Side-chain choices for a nanobody against the roqA carrier domain

The target is the carrier domain of the nonribosomal peptide synthase roqA from Penicillium rubens.

Target sequence: KPTTEQERFVRASFATALSLNEEAIGMDDSFFALGGDSITAMRVLTLCRRRNMAISMQEFLSKNTVTLFCKHVILIQ

Starting nanobody (VHH) sequence: EVQLVESGGGLVQAGESLRLSCAASGSIANAQQVGWYRQPPGKQREGVAAILIGGVLFYAESVKGRFAISKANAKNTVYLQMNSLRPEDTAVYYCKVVRGFTSYWGQGTQVTVSS

In silico complex, binder last:
């Protein structure tokens, strides 16, 4: 379960991009195993950048769970 | 505008192998993604394997070490080699290609693994 504001927002972003209920998104579920692809991945990156959370597509491809995303995201000012 | 036709599905026993093929009507050499998704009975479609941007490989944890994705650009074909099949691999398998901002799907091929 998410424990931080960042984790809650990233989980919500996965859900929005995948058109799934947030409760269907486990913290350690791979974005691509949930049905994601490179188009929906770009949407996650775009949504998260609006909250000053940046990660490259290449990094997201390997850090593709909510937990891993949050551990590797860069906060930009 | 890209048509995808899957083949190679069927009924097999647990432990056996199958190779799926996905023939594309257009070039896949410059696709941003080629991949395989599956929909198990009564469940949502899930990602199985993909060749992503930069040649990065994705495999679902449940298939790592057993499945191998490849593509033959000269034949416009994507493959999924499925070894050591288990009953839980039973699903309709779909080929997907992403080019530009558009994804294309095949019609699906049934894989059934009996114990």
């Amino acid at each position: 379960k998410p424990t931080t504001e960042q984790e809650r927002f990233v989980r919500a972003s996965f859900a929005t991009a995948l058109s799934l209920n947030e409760e269907a998104i486990g913290m350690d579920d791979s974005f691509f195993a949930l049905g994601g692809d490179s188009i929906t991945a770009m949407r996650v990156l775009t949504l998260c950048r609006r909250r000053n959370m940046a990660i490259s597509m290449q990094e997201f491809l390997s850090k593709n769970t909510v937990t891993l995303f949050c551990k590797h995201v860069i906060l930009i000012q | 505008e890209v048509q995808l036709v899957e083949s190679g599905g069927g009924l097999v026993q647990a432990g056996e192998s199958l190779r799926l093929s996905c023939a594309a009507s257009g070039s896949i050499a410059n696709a941003q993604q080629v991949g395989w998704y599956r929909q198990p009975p009564g469940k949502q479609r899930e990602g199985v394997a993909a060749i992503l941007i930069g040649g990065v490989l994705f495999y679902a944890e449940s298939v790592k070490g057993r499945f191998a994705i490849s593509k033959a650009n000269a034949k416009n074909t994507v493959y999924l080699q499925m070894n050591s099949l288990r009953p839980e691999d039973t699903a309709v398998y779909y080929c997907k290609v992403v080019r530009g901002f558009t994804s294309y799907w095949g019609q699906g091929t049934q894989v059934t693994v009996s114990s």

The target's site combines helix residues F32, A33, L34, S38, I39, M42, Q58 and L61 with loop residues L20, S30, G35, G36, D37 and N64. Numbering runs sequentially along each chain, without an antibody scheme, and residues not marked as the target's belong to the binder.

All structures and outcomes here are computed rather than measured, so real binding may differ. Each variant is built on and compared with the baseline, the best design so far.

Q: Say we replace I with K at position 53, F with I at 58 and T with S at 102. F58 rests on target F32 and A33, I53 grazes target S38, M57 and L61, and T102 grazes target I39. Gain, loss, or no real change in predicted binding?

A: A large loss. The variant has no reliable placement on the target. Losing the aromatic ring may contribute, but the three effects cannot be separated.

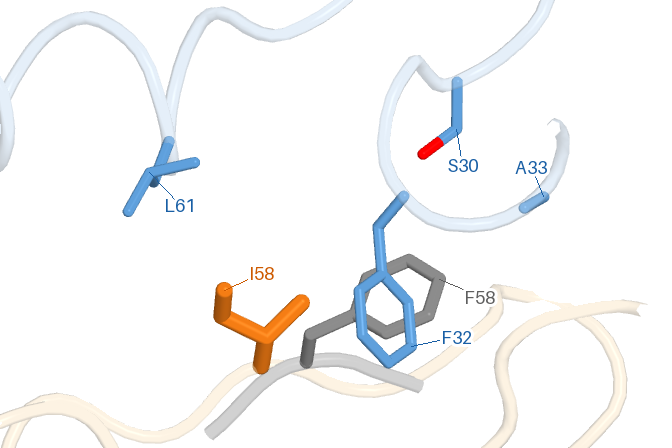
F to I at position 58 near target S30, F32, A33 and L61, with the old side chain gray, the new orange and target residues blue. Dashes in these pictures mark polar contacts in a single prediction; only those that persist from model to model count as bonds in the text.

Q: V56, in CDR2, leans on target L61. Does V to N at position 56 make a better or a worse binder?

A: A worse binder, by prediction, with an uncertain bound position. Polar asparagine probably suits the leucine less well than compact, branched valine does.

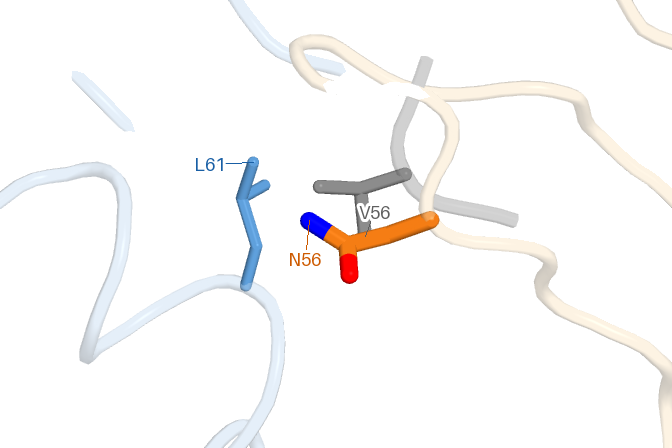
V to N at position 56, beside target L61.

Q: In CDR3, K96 forms a salt bridge with target D37, and F101 brushes target I39. Are K to R at position 96 and F to T at 101 bad news for binding?

A: Yes, the prediction is very bad news, and no dependable complex emerges. Arginine keeps the charge, so its bulkier tip or the missing ring at 101 may be responsible.

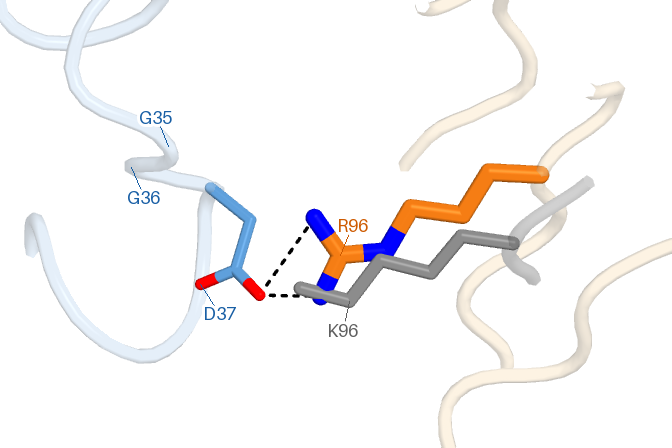
K to R at position 96, near target G35, G36 and D37.

Q: L52 sits against target F32 and L61, and F58 against target F32 and A33. Should I expect L to P at position 52 and F to G at 58 to boost binding?

A: No, expect a steep decline. The binder cannot be placed confidently, plausibly because both replacements strip hydrophobic cover from target F32.

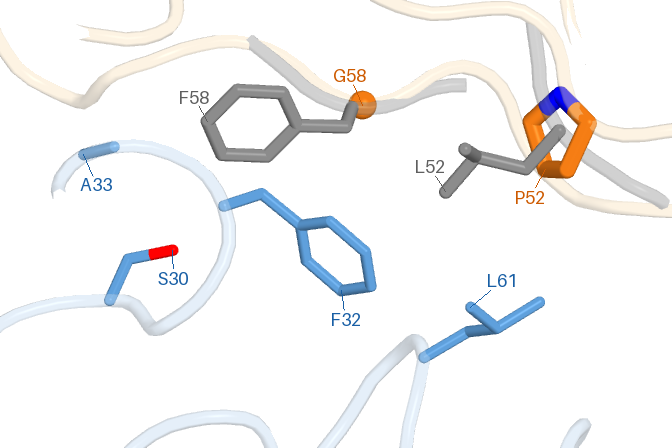
L to P at position 52 and F to G at 58, overlaid on the baseline pose near target F32, A33 and L61.

Q: Say we introduce F to W at position 101, where the phenyl ring only skims target I39. Gain, loss, or no real change?

A: A predicted gain, and this variant becomes the baseline. W101 lies against target S38, I39 and M42, and Q32 gains a backbone hydrogen bond to target S38. The larger indole probably covers surface that phenylalanine cannot span.

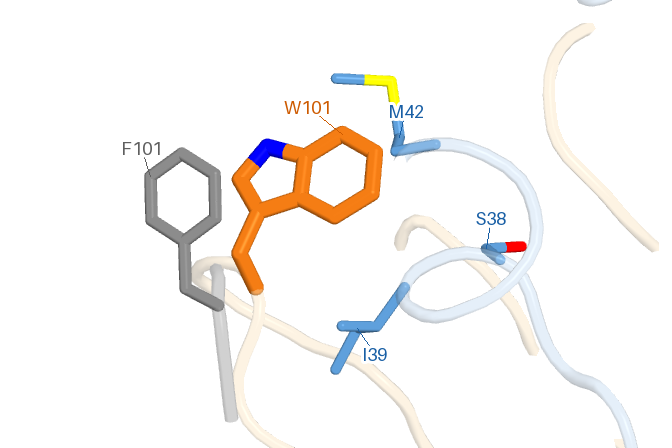
F to W at position 101, with target S38, I39 and M42.

Q: I53 grazes target S38, M57, Q58 and L61, V56 meets target L61, and V98 meets target I39. Do I to L at position 53, V to K at 56 and V to F at 98 make a better or a worse binder?

A: A much worse one is predicted, without a trustworthy pose. A charge beside target L61 or crowding at target I39 could explain it.

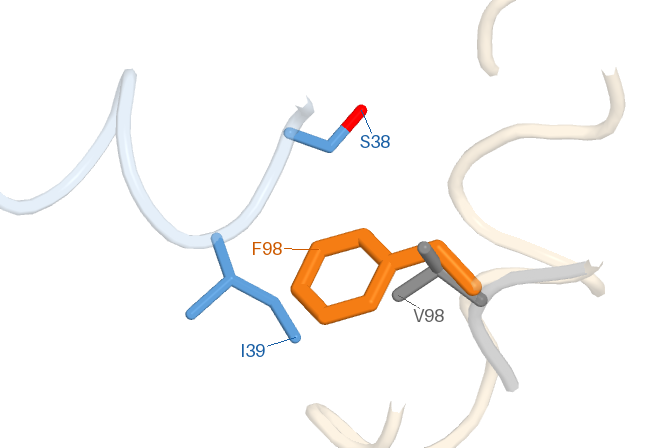
V to F at position 98, overlaid on the baseline pose near target S38 and I39.

Q: G54 lightly touches target Q58, F58 covers target F32 and A33, and V98 contacts target I39. Are G to A at position 54, F to I at 58 and V to M at 98 bad news?

A: Yes, very bad news for predicted binding. The pose is unresolved, as it is in the earlier variant with I58, which casts suspicion on that replacement without isolating it.

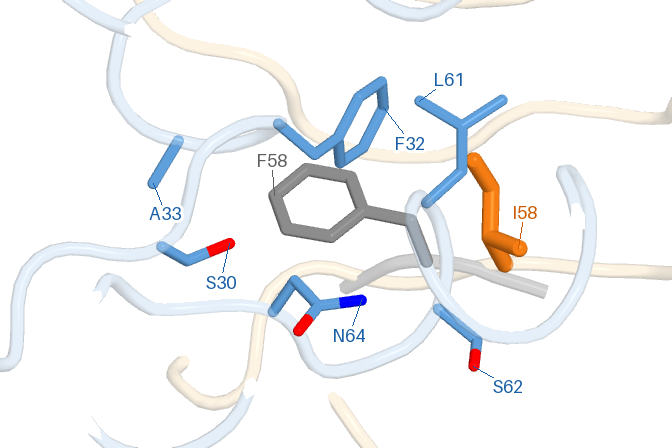
F to I at position 58, with target residues including F32, A33 and L61.

Q: Q33, in CDR1, lies against target D37 and hydrogen bonds to the backbone and side chain of target S38. Should I expect Q to N at position 33 to boost binding?

A: No, expect a sharp decline, with no convincing complex. Asparagine has the same amide but is one carbon shorter, so it probably cannot reach those hydrogen bonds.

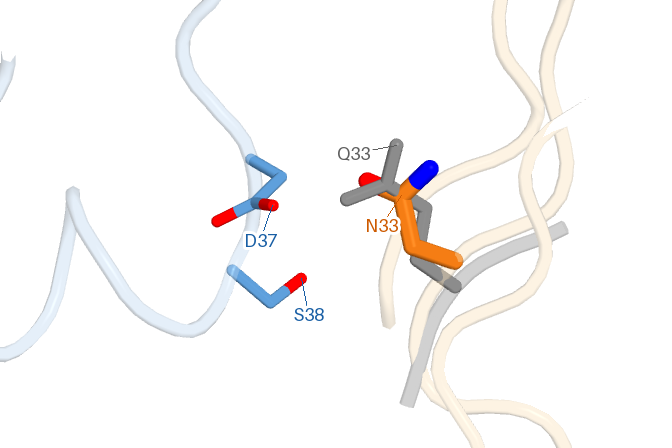
Q to N at position 33, beside target D37 and S38.

Q: Say we introduce I to P at position 53 and V to T at 98. I53 skims target S38, M57, Q58 and L61, while V98 rests on target I39. Gain, loss, or no real change?

A: A predicted loss. P53 settles against target S38 and L61, T98 keeps target I39, and S103 hydrogen bonds to target D37. However, Q32 and Q33 each lose a hydrogen bond to target S38, and W101 loses its packing there, which may outweigh the additions.

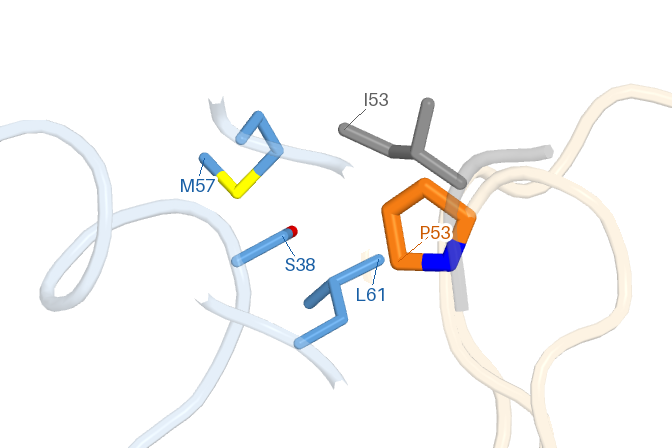
I to P at position 53, near target S38, M57 and L61.

Q: L52 contacts target F32 and L61, and F58 contacts target F32 and A33. Do L to I at position 52 and F to Y at 58 make a better or a worse binder?

A: A much worse binder, as modelled. I52 keeps both partners, while Y58 trades packing on target A33 for a hydrogen bond to its backbone. S103 gains a hydrogen bond to target D37, and Q32 loses its bond to target S38. These modest shifts do not explain so large a drop.

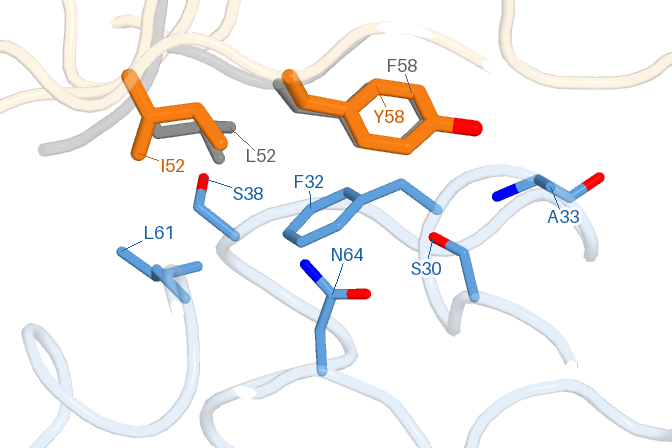
L to I at position 52 and F to Y at 58, near target F32, A33 and L61.

Q: I53 brushes target S38, M57, Q58 and L61, and W101 covers target S38, I39 and M42. Are I to W at position 53 and W to V at 101 bad news?

A: Yes, predicted binding weakens. W53 presses on target Q58 and L61, and S103 hydrogen bonds to target D37, but V101 hardly reaches target I39 and Q32 loses its bond to target S38. Tryptophan seems more useful at 101 than at 53.

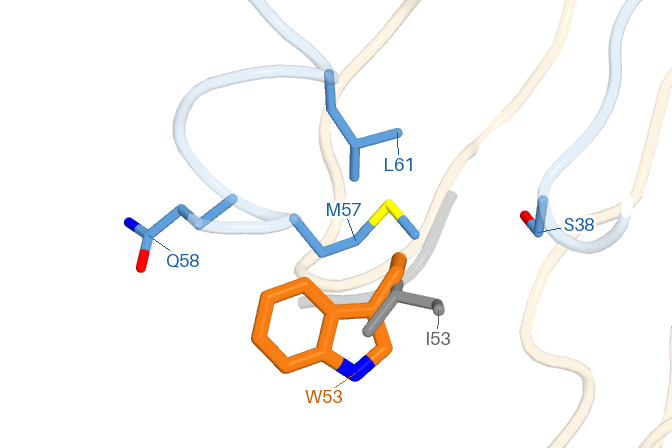
I to W at position 53, with target S38, M57, Q58 and L61.

Q: V56 leans on target L61, and F58 on target F32 and A33. Should I expect V to S at position 56 and F to W at 58 to boost binding?

A: No, expect a decline. W58 keeps both partners, but S56 only grazes target Q58 and L61, and Q32 and Q33 each lose a hydrogen bond to target S38. Serine may be too small, or tryptophan may shift the binder.

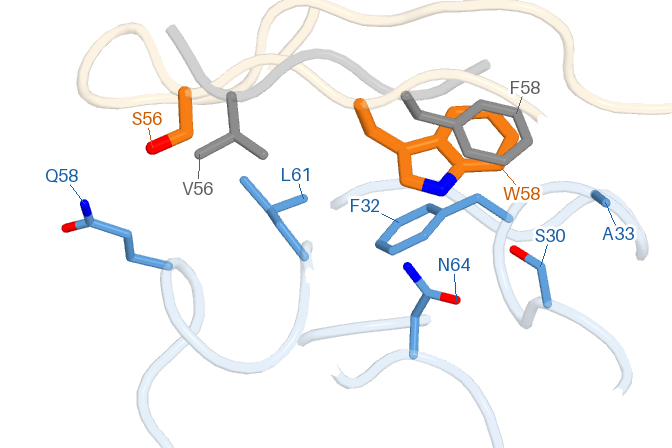
V to S at position 56 and F to W at 58, near target F32, A33, Q58 and L61.

Q: Say we introduce I to F at position 53, V to L at 98 and T to I at 102. I53 skims target S38, M57, Q58 and L61, while V98 rests on target I39 and T102 brushes it. Gain, loss, or no real change?

A: A predicted loss. F53 meets target L61 and makes a backbone hydrogen bond to target S38, L98 spans target D37, S38 and I39, and I102 remains peripheral. Q32 loses its bond to target S38, but the contacts offer no clear explanation.

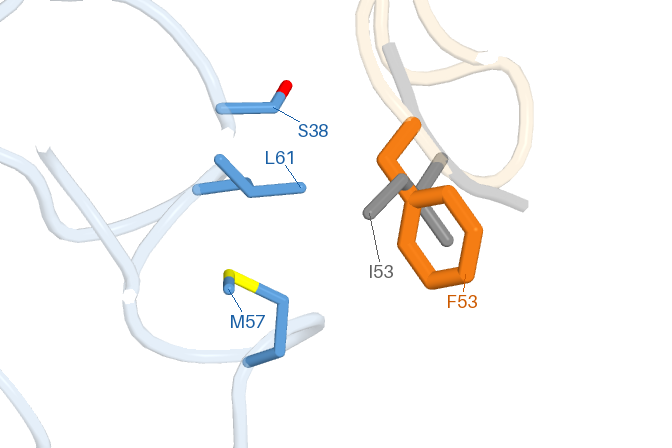
I to F at position 53, near target S38, M57 and L61.

Q: L52 sits against target F32 and L61, while G100 has no consistent target contact. Do L to F at position 52 and G to D at 100 make a better or a worse binder?

A: A much better binder is predicted, and both replacements join the baseline. F52 keeps the same partners, and D100 has no consistent contact either. The ring may fill the hydrophobic patch more fully, though aspartate could also help by shaping CDR3.

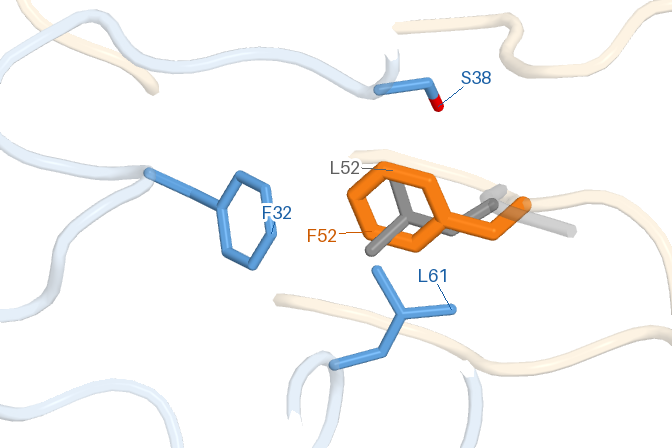
L to F at position 52, with target F32, S38 and L61.

Q: F52 contacts target F32 and L61, W101 covers target S38, I39 and M42, and T102 grazes target I39. Are F to L at position 52, W to F at 101 and T to V at 102 bad news?

A: Yes, predicted binding falls steeply. L52 and V102 keep their predecessors' contacts, but F101 retains only target M42. Shrinking both aromatic residues is the likely cost, even with D100 still present.

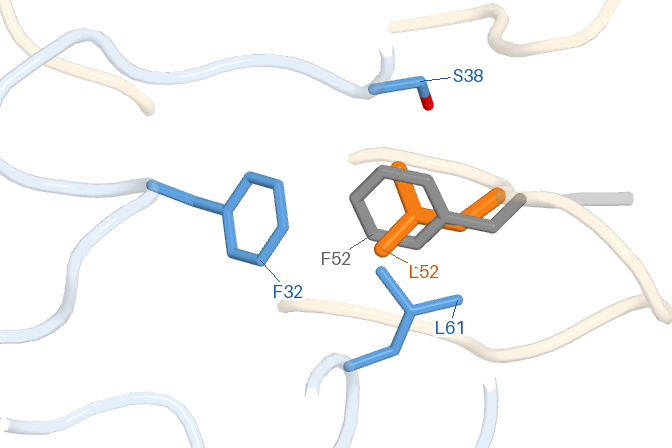
F to L at position 52, with target F32, S38 and L61.

Q: V56 rests on target L61, L57 has no regular target contact, and T102 skims target I39. Should I expect V to T at position 56, L to I at 57 and T to I at 102 to boost binding?

A: Yes, a boost is predicted, and all three enter the baseline. T56 keeps target L61 and hydrogen bonds to target Q58, while I57 and I102 add no contacts. Threonine's valine-like shape plus a hydroxyl is a plausible reason, though its effect is not isolated.

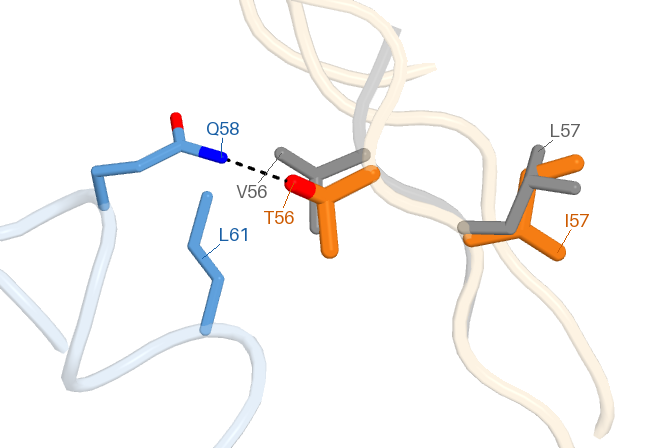
V to T at position 56 and L to I at 57, with target Q58 and L61.

Q: Say we introduce Q to N at position 32 and Q to M at 33. In this baseline Q32 only brushes target S38, while Q33 hydrogen bonds to it and lies against target D37. Gain, loss, or no real change?

A: A large predicted loss, with no reliable placement. Methionine lacks the amide, which fits the earlier suggestion that Q33's hydrogen bonds matter, though N32 may contribute.

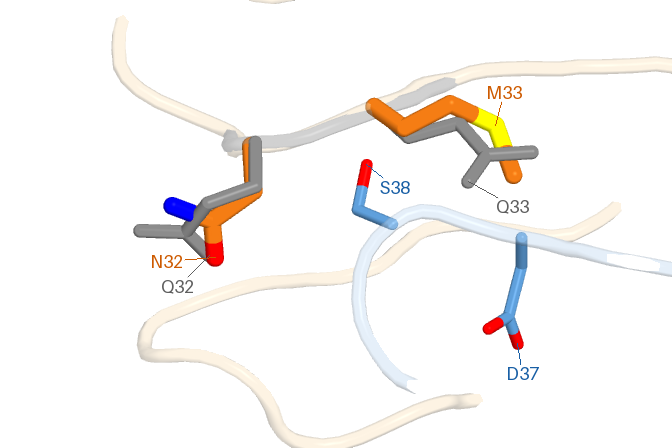
Q to N at position 32 and Q to M at 33, overlaid on the baseline pose near target D37 and S38.

Q: F52 meets target F32 and L61, and F58 now covers target S30, F32 and A33. Do F to L at position 52 and F to M at 58 make a better or a worse binder?

A: A much worse binder, by prediction. L52 retains only target L61, M58 lies on target F32 and L61, and T56 loses its packing on target L61. Y37 and A50 now meet target F32, but apparently cannot make up for the two rings.

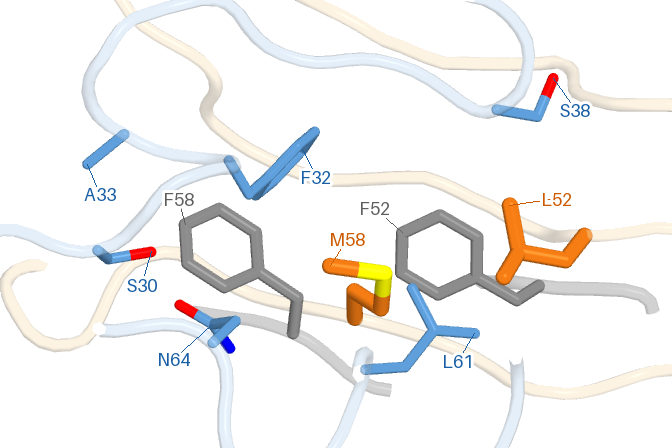
F to L at position 52 and F to M at 58, near target S30, F32, A33 and L61.

Q: T56 engages target Q58 and L61, V98 rests on target I39, and S103 grazes target D37 and I39. Are T to Q at position 56, V to G at 98 and S to G at 103 bad news?

A: Yes, very bad news for predicted binding, and the pose is uncertain. Glutamine may be too long, while the glycines remove side chains and may loosen CDR3.

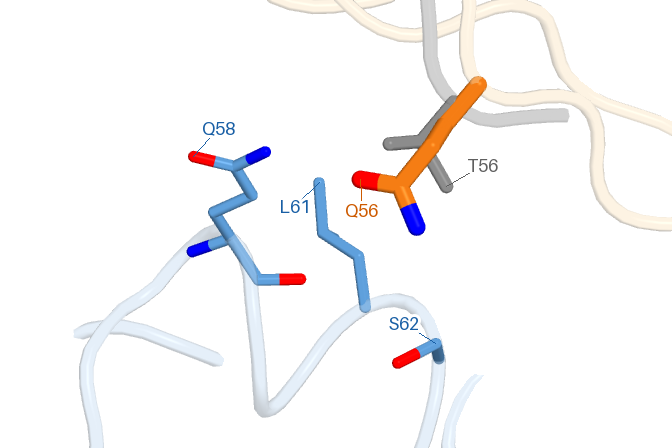
T to Q at position 56, near target Q58, L61 and S62.

The best design overall carries L to F at position 52, V to T at 56, L to I at 57, G to D at 100, F to W at 101 and T to I at 102. It is predicted to bind far better than the starting nanobody, with a confidently modelled interface.

Final sequence: EVQLVESGGGLVQAGESLRLSCAASGSIANAQQVGWYRQPPGKQREGVAAIFIGGTIFYAESVKGRFAISKANAKNTVYLQMNSLRPEDTAVYYCKVVRDWISYWGQGTQVTVSS

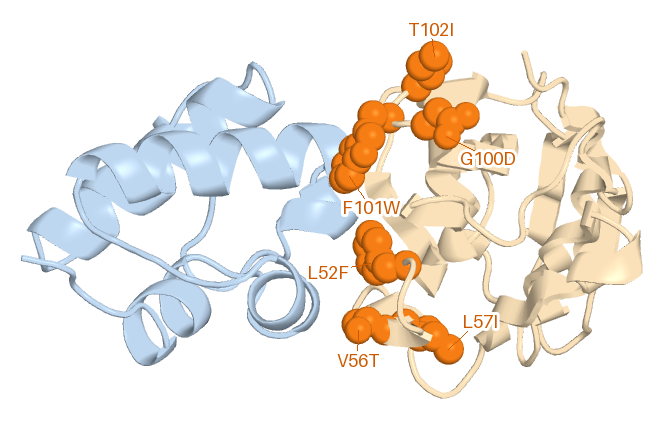
The final complex, with the target pale blue, the binder pale orange and side chains that differ from the start as orange spheres.

Around target G35 to S38, the predictions favor precise polar contacts: glutamine at 33 to reach target S38, and lysine at 96 to pair with target D37. Framework Y37 hydrogen bonds to the backbone of target G36, and G47 to the backbones of target F32 and A33, although no variant tests either position.

Around the hydrophobic patches, they favor phenylalanines at 52 and 58 over target F32, valine at 98 against target I39, and tryptophan at 101 across target S38, I39 and M42. Position 56 appears to need a small, beta-branched side chain against target L61, with threonine also reaching target Q58. The separate contributions of I57, D100 and I102 remain unknown.

The predictions argue against shortening Q33 or placing asparagine at 56. Less directly, since these replacements come in combinations, they discourage shrinking the rings at 52 and 101 or replacing F58, K96 or V98. Extra contacts at 53 and 98 accompany weaker predicted binding, so preserving the hydrogen bonds to target S38 looks more useful than simply adding contacts nearby.